# Nanobody mutations against an ANTAR domain-containing protein

A loop proline lay within the modelled binding site on this ANTAR domain-containing protein from Rhodospirillales, touched by all three complementarity-determining regions (CDRs) of the starting nanobody. Alanines, leucines and several positively charged residues formed much of the remaining surface.

Target sequence: MADRPTLDQEVLHWLRRRVGELMGRTGEAAIAAAPSAARLVLLKLGMPDLDTLEAAIATRWGVSLTLGASTDTIRDIAGAIVAGMQRKAAA

Starting nanobody: QVQLVESGGGLVQPGGRLRLSCAASGFTSSIELFQWYRQSPGTERELVAAILVADGLTDYGDSVKGRFTISRDNAKTTVYLEMNSLKPEDTATYYCSAFASDGEYWGRGTQVTVSS

Structure prediction before any mutation:
């Protein structure tokens, strides 16, 4: 009796994979390299990586974010994506 | 039975040192991240230190950077927090957490009190 993935779960899974790919990993190894509780600063991503991630988020989810590497966890970013999508849908 | 058990807390004078341990047992999934958090009564829980299992990369809260060191053993079953140059503001309950592929786990905490 498996539940369907929620939007939150879909966004989080996509985000973890994208971040892990920026770290040089692929497939399930990319997801494992980017735990949802990790702050971006832990993952040692550079400014071009953050710019790339912001662009990918805008392309895939239609949400414009400015990422704070020393303050945001992956889980925080996923929540901001979902919240941004919900605001657009309400408008 | 998944368990995280913290130890090594206690009473210490300002400028002192402590080493906290977090023993992980019963995990059937791969652990991806270990973290230490701390909390004083009436405050929000604060990140102290993190270590990424895959790469060994580390991260520290600003207030402890340069004074605390997170590490883990080669068997990857115990995580440590070396605490140097302790200050009264480091007084808190310290919690170990593990993020595994099947979920997030927390220990019960160990008390650290820094007082003259």
């Amino acid at each position: 009796m498996a539940d369907r993935p929620t939007l939150d779960q879909e966004v989080l899974h996509w985000l973890r994979r994208r971040v892990g790919e920026l770290m040089g990993r692929t497939g399930e190894a990319a997801i494992a390299a980017a735990p949802s509780a990790a702050r971006l600063v832990l993952l040692k991503l550079g400014m071009p990586d953050l710019d790339t991630l912001e662009a990918a988020i805008a392309t895939r989810w239609g949400v414009s974010l400015t990422l704070g590497a020393s303050t945001d966890t992956i889980r925080d970013i996923a929540g901001a994506i979902v919240a941004g999508m919900q605001r657009k849908a309400a408008a | 039975q998944v368990q995280l058990v913290e130890s090594g807390g206690g009473l210490v004078q300002p400028g002192g040192r402590l080493r906290l341990s977090c023993a992980a047992s019963g995990f059937t999934s791969s652990i991806e991240l270990f973290q230490w958090y701390r909390q004083s009564p009436g405050t929000e829980r604060e990140l102290v230190a993190a270590i990424l299992v895959a790469d060994g990369l580390t991260d520290y809260g600003d207030s402890v950077k340069g004074r605390f060191t997170i590490s883990r053993d080669n068997a990857k079953t115990t995580v440590y927090l070396e605490m140097n140059s302790l200050k009264p503001e480091d007084t808190a309950t310290y919690y170990c957490s593990a993020f595994a592929s099947d979920g997030e786990y927390w220990g019960r905490g160990t008390q650290v009190t820094v007082s003259s």

All structures and binding outcomes here came from prediction, and none was measured. Numbering is sequential along each chain rather than by an antibody scheme. Each trial was compared with the parent, the best design up to that point.

## Trial 1: Ala50→Val

Ala50, in the binder's CDR2, only grazed target Leu42. With valine there, the design scored far below the parent and had no reliable binding pose. The position may have lacked room for a branched side chain.

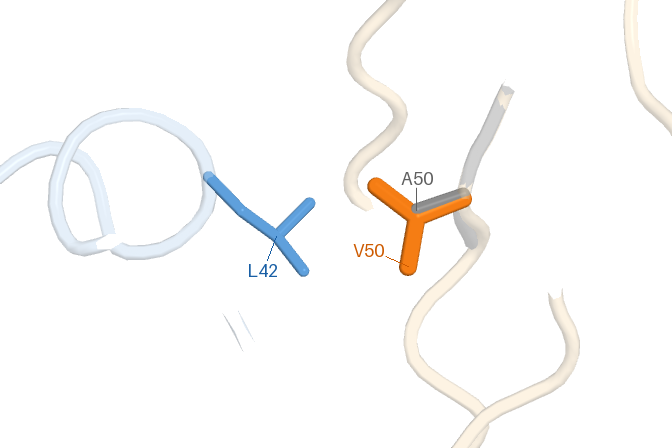
Ala50→Val overlaid on the parent's pose near target Leu42, with the old side chain gray, the new one orange and the target blue. Only one of the repeated predictions is pictured each time, with dashes for its possible hydrogen bonds; the text follows the consensus of the predictions, so the two can differ.

## Trial 2: Leu52→Ile

Leu52 of CDR2 rested against target Pro35, Leu42 and Leu43. Predicted binding was much weaker with isoleucine, and the complex could not be modelled with confidence. Isoleucine is as large as leucine but branches nearer the backbone, so shape probably mattered on this hydrophobic patch.

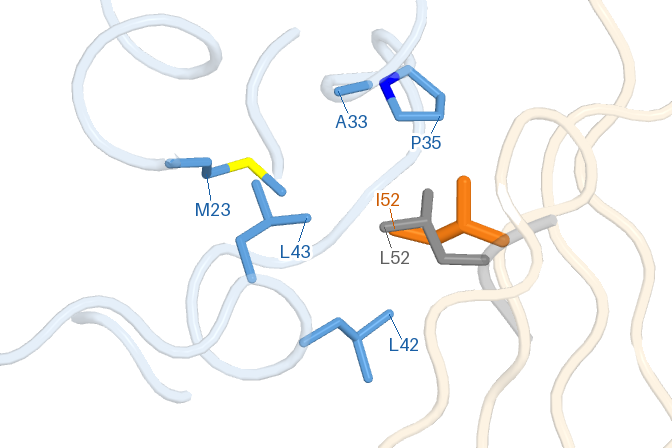
Leu52→Ile with target Met23, Ala33, Pro35, Leu42 and Leu43.

## Trial 3: Asp59→Ile

In CDR2, Asp59 formed a salt bridge with target Arg39 and touched Leu42. The isoleucine variant underperformed heavily in silico, leaving its placement uncertain. Losing the negative partner for Arg39 was a likely cause.

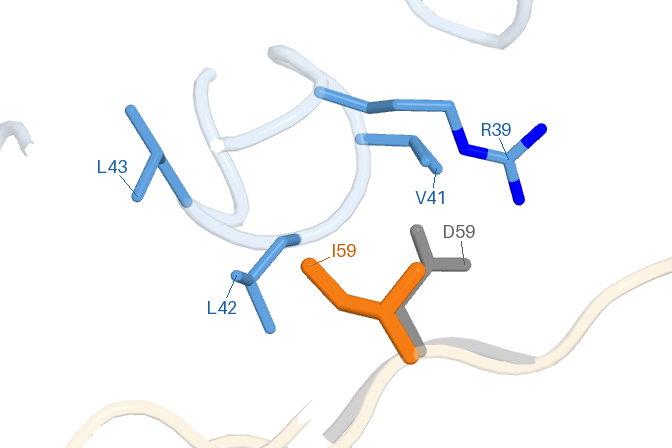
Asp59→Ile overlaid on the parent's pose beside target Arg39, Val41, Leu42 and Leu43.

## Trial 4: Ala54→Gly + Glu104→Asp

Ala54 of CDR2 brushed target Arg25, while Glu104 of CDR3 made a salt bridge to target Arg75. Together the mutations sharply reduced predicted binding, and no dependable pose emerged. Glycine may have loosened CDR2, or the shorter aspartate may have fallen short of Arg75; the effects were not separated.

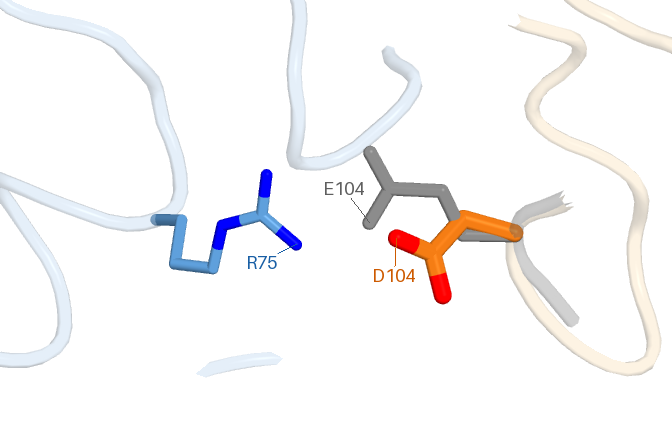
Glu104→Asp superimposed on the parent's pose near target Arg75.

## Trial 5: Ala54→Lys + Asp55→Glu

Both CDR2 residues faced target Arg25, Ala54 touching it lightly and Asp55 forming a salt bridge. The pair scored far below the parent, without a convincing complex. Lysine could have repelled the arginine, or the longer glutamate could have disturbed the loop's fit.

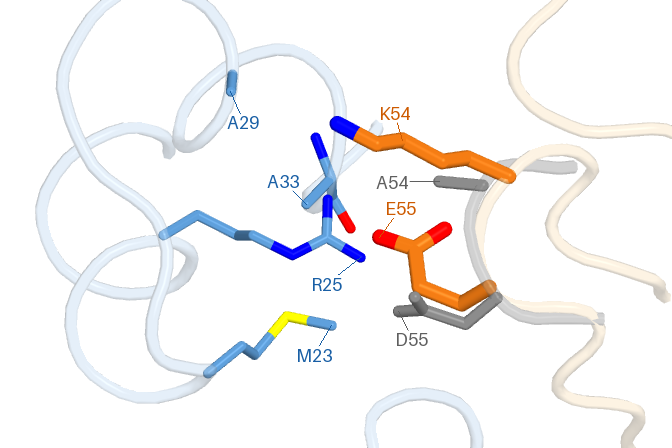
Ala54→Lys + Asp55→Glu laid onto the parent's pose with target Met23, Arg25, Ala29 and Ala33.

## Trial 6: Phe99→Lys

The ring of Phe99, in CDR3, lay against target Pro35 and Ser36. Lysine made predicted binding much weaker and left the pose unresolved. A flexible, positive side chain was probably a poor replacement for a ring at this arginine-rich site.

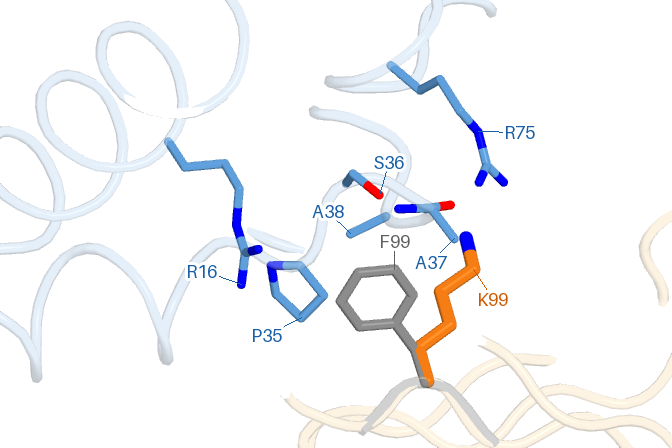
Phe99→Lys overlaid on the parent's pose with target Arg16, Pro35 through Ala38, and Arg75.

## Trial 7: Leu33→Phe

Leu33 of CDR1 contacted target Pro35, Ala37 and Ala38. The variant underperformed in silico by a wide margin and could not be placed reliably. The rigid ring may have been too bulky against this target loop.

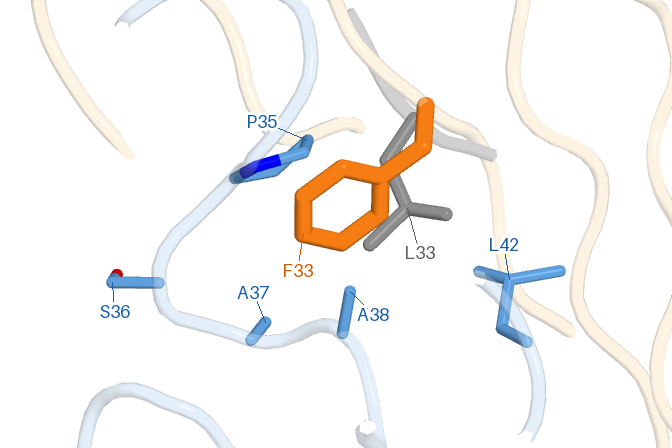
Leu33→Phe laid onto the parent's pose beside target Pro35 through Ala38, and Leu42.

## Trial 8: Gln35→Val + Leu57→Ile

Gln35 of CDR1 just reached target Ala37, and Leu57 of CDR2 leaned on target Leu43 and Lys44. Predicted binding was greatly reduced, with no trustworthy pose to inspect. Valine removed an amide capable of hydrogen bonding and isoleucine moved a branch point, so either could have been responsible.

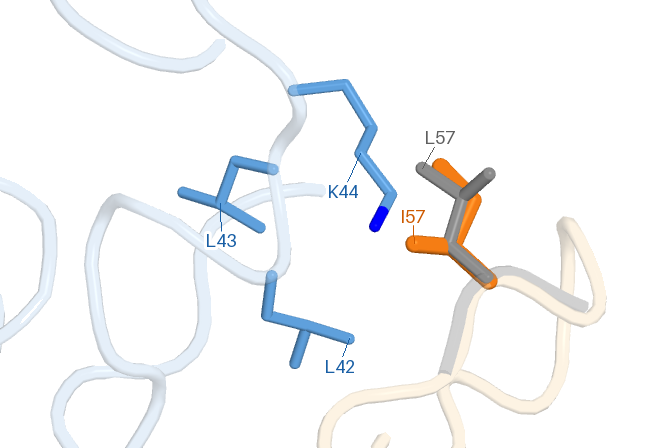
Leu57→Ile superimposed on the parent's pose with target Leu42, Leu43 and Lys44.

## Trial 9: Leu57→Asn

Binder Leu57, lying against target Leu43 and Lys44, was exchanged for a polar amide. This design outperformed the parent in silico and replaced it. Asn57 hydrogen-bonded to the backbone of target Leu42 and contacted Leu42 and Lys44, although binder Thr58 lost its backbone hydrogen bond to Lys44. The target's backbone here apparently suited a polar partner.

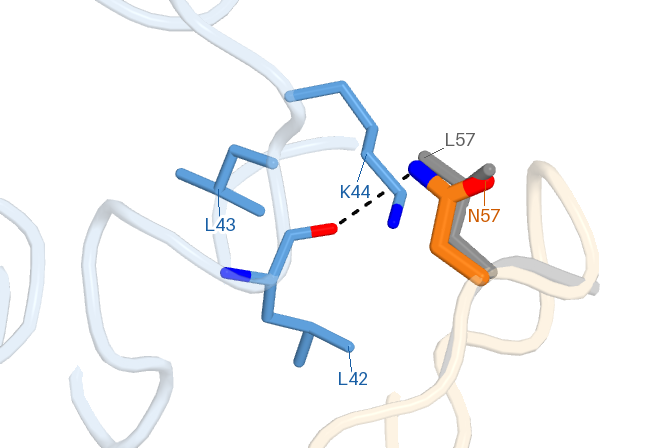
Leu57→Asn beside target Leu42, Leu43 and Lys44.

## Trial 10: Glu104→Trp

In the new parent, Glu104 still paired with target Arg75. Tryptophan scored far lower and gave no credible pose. The lost charge, the added bulk or both could have explained the drop.

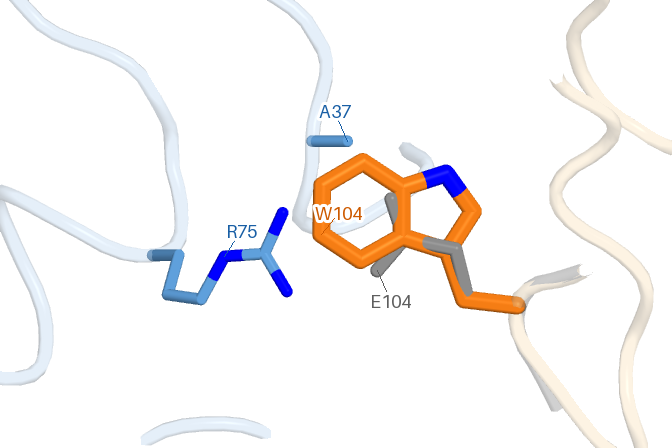
Glu104→Trp overlaid on the parent's pose near target Ala37 and Arg75.

## Trial 11: Ala50→Leu

Binder Ala50 had only marginal contact with target Leu42. With leucine, predicted binding was far weaker and the arrangement of the chains uncertain. Alongside the valine result, this suggested a space that admitted only a small residue.

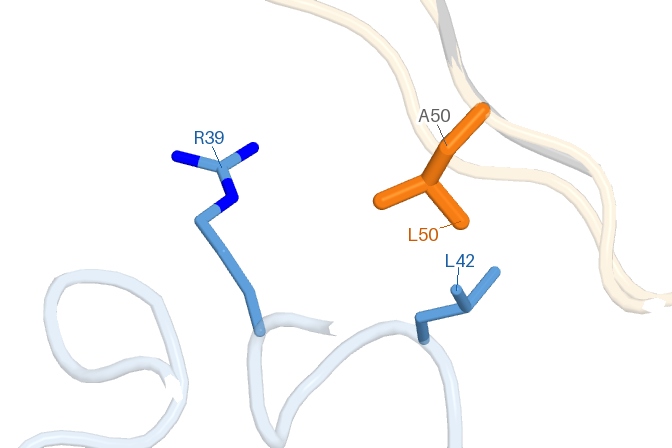
Ala50→Leu laid onto the parent's pose with target Arg39 and Leu42.

## Trial 12: Ala54→Ile + Asp102→Glu

Ala54 of CDR2 skimmed target Arg25 and Ala33, whereas Asp102 of CDR3 had no consistent target contact. Predicted binding improved, and both mutations were carried forward. Ile54 settled against Arg25 and Ala33, binder Thr58 regained its backbone hydrogen bond to target Lys44, and Glu102 made no lasting contact. Fuller nonpolar packing at position 54 was a plausible reason, but neither mutation was tested alone.

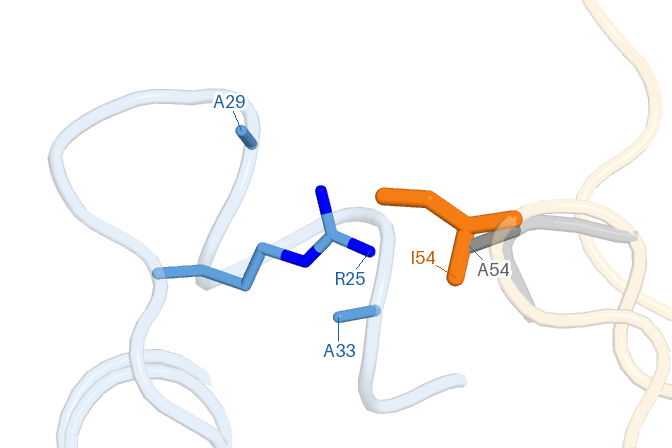
Ala54→Ile with target Arg25, Ala29 and Ala33.

## Trial 13: Leu52→Tyr + Asp59→Gly

Binder Leu52 covered target Pro35, Leu42 and Leu43, while binder Asp59 paired with target Arg39 and touched Leu42. The double mutant scored far below the parent and lacked a reliable pose. Tyrosine may have crowded the hydrophobic patch, and glycine could not supply the salt bridge.

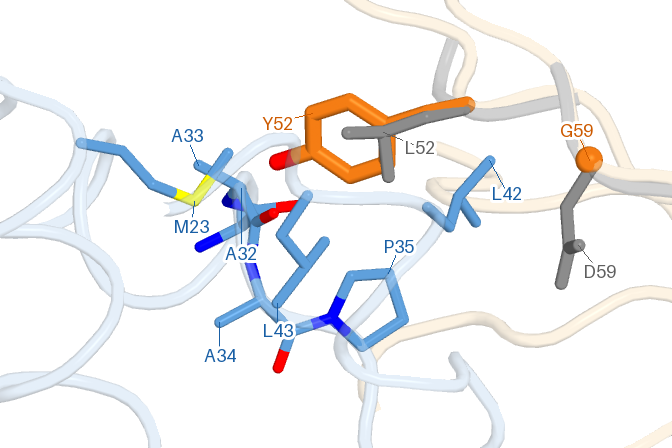
Leu52→Tyr + Asp59→Gly overlaid on the parent's pose with target residues including Met23, Pro35, Leu42 and Leu43.

## Trial 14: Leu33→Phe

This mutation recurred on the updated parent, where Leu33 still met target Pro35, Ala37 and Ala38. It underperformed in silico, though less severely than in trial 7. Phe33 kept those contacts and also reached target Leu42, so the contacts alone did not explain the decline.

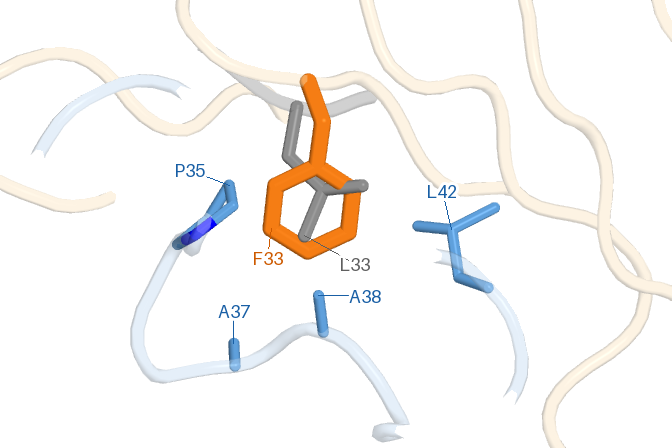
Leu33→Phe against target Pro35, Ala37, Ala38 and Leu42.

## Trial 15: Asp55→Glu + Asn57→Gly

In CDR2, Asp55 formed a salt bridge with target Arg25, and Asn57 hydrogen-bonded to the target's Leu42 backbone while touching Leu42 and Lys44. Predicted binding was much reduced. Glu55 kept the salt bridge and reached target Met23, but Gly57 scarcely met Leu42, and binder Ile54 lost its packing against target Arg25 and Ala33. The missing amide, a shift caused by the longer acid, or both may have unsettled the loop.

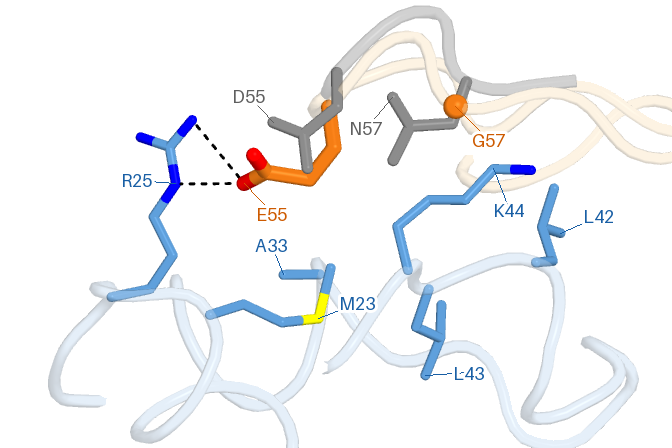
Asp55→Glu + Asn57→Gly with target Met23, Arg25, Ala33 and Leu42 through Lys44.

## Trial 16: Phe99→His

Binder Phe99, resting on target Pro35 and Ser36, gave way to a smaller, more polar ring. The variant scored above the parent and was kept. His99 lay against target Ala37, and binder Gln35 gained a hydrogen bond to that residue's backbone. Unlike lysine, histidine is flat and mostly uncharged, which may have preserved packing while letting the target loop sit closer.

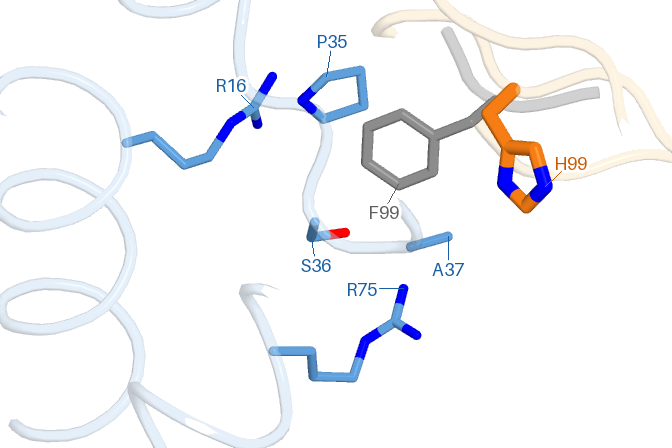
Phe99→His with target Arg16, Pro35, Ser36, Ala37 and Arg75.

## The final design and what the target favored

The best design carried Ala54→Ile + Leu57→Asn + Phe99→His + Asp102→Glu. It scored far above the starting nanobody, and its interface was predicted with moderate confidence.

Final nanobody: QVQLVESGGGLVQPGGRLRLSCAASGFTSSIELFQWYRQSPGTERELVAAILVIDGNTDYGDSVKGRFTISRDNAKTTVYLEMNSLKPEDTATYYCSAHASEGEYWGRGTQVTVSS

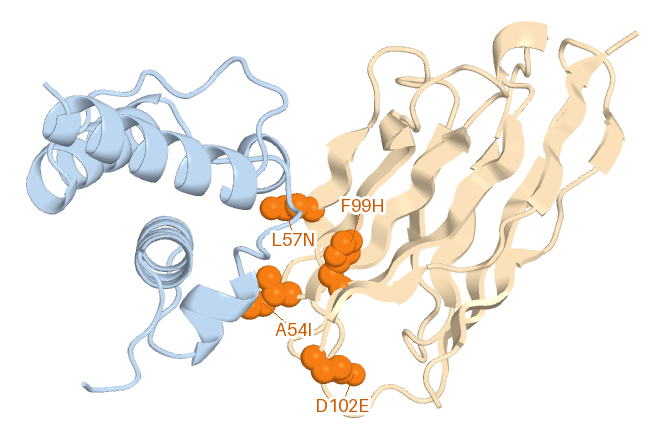
The whole final complex, with the target pale blue, the binder pale orange and side chains that differ from the start as orange spheres.

The predictions favored closely fitted aliphatic side chains around target Pro35: binder Leu33, which also touched Ala37 and Ala38, and binder Leu52, which also touched Leu42. Binder Ile54 extended the packing to target Arg25 and Ala33, though its effect was never separated from that of Glu102. At binder position 99, a compact ring fared best.

They also favored polar partners for the target's backbone and charges. The binder amides Gln35 and Asn57 bonded to the backbones of target Ala37 and Leu42, and binder Asp59 paired with target Arg39. Among positions never mutated, binder Glu32 paired with target Arg16, binder Leu47 and Tyr60 engaged target Arg39, and binder Thr58 bonded to target Lys44. Binder Asp55 and Glu104 were safest left alone, since every variant replacing them scored far lower, although their salt bridges were not among the final model's contacts.

On the binder, the predictions argued against enlarging Ala50, reshaping Leu52, putting phenylalanine at position 33, removing the acid at 59, or placing lysine at 99 amid the target's positive charges.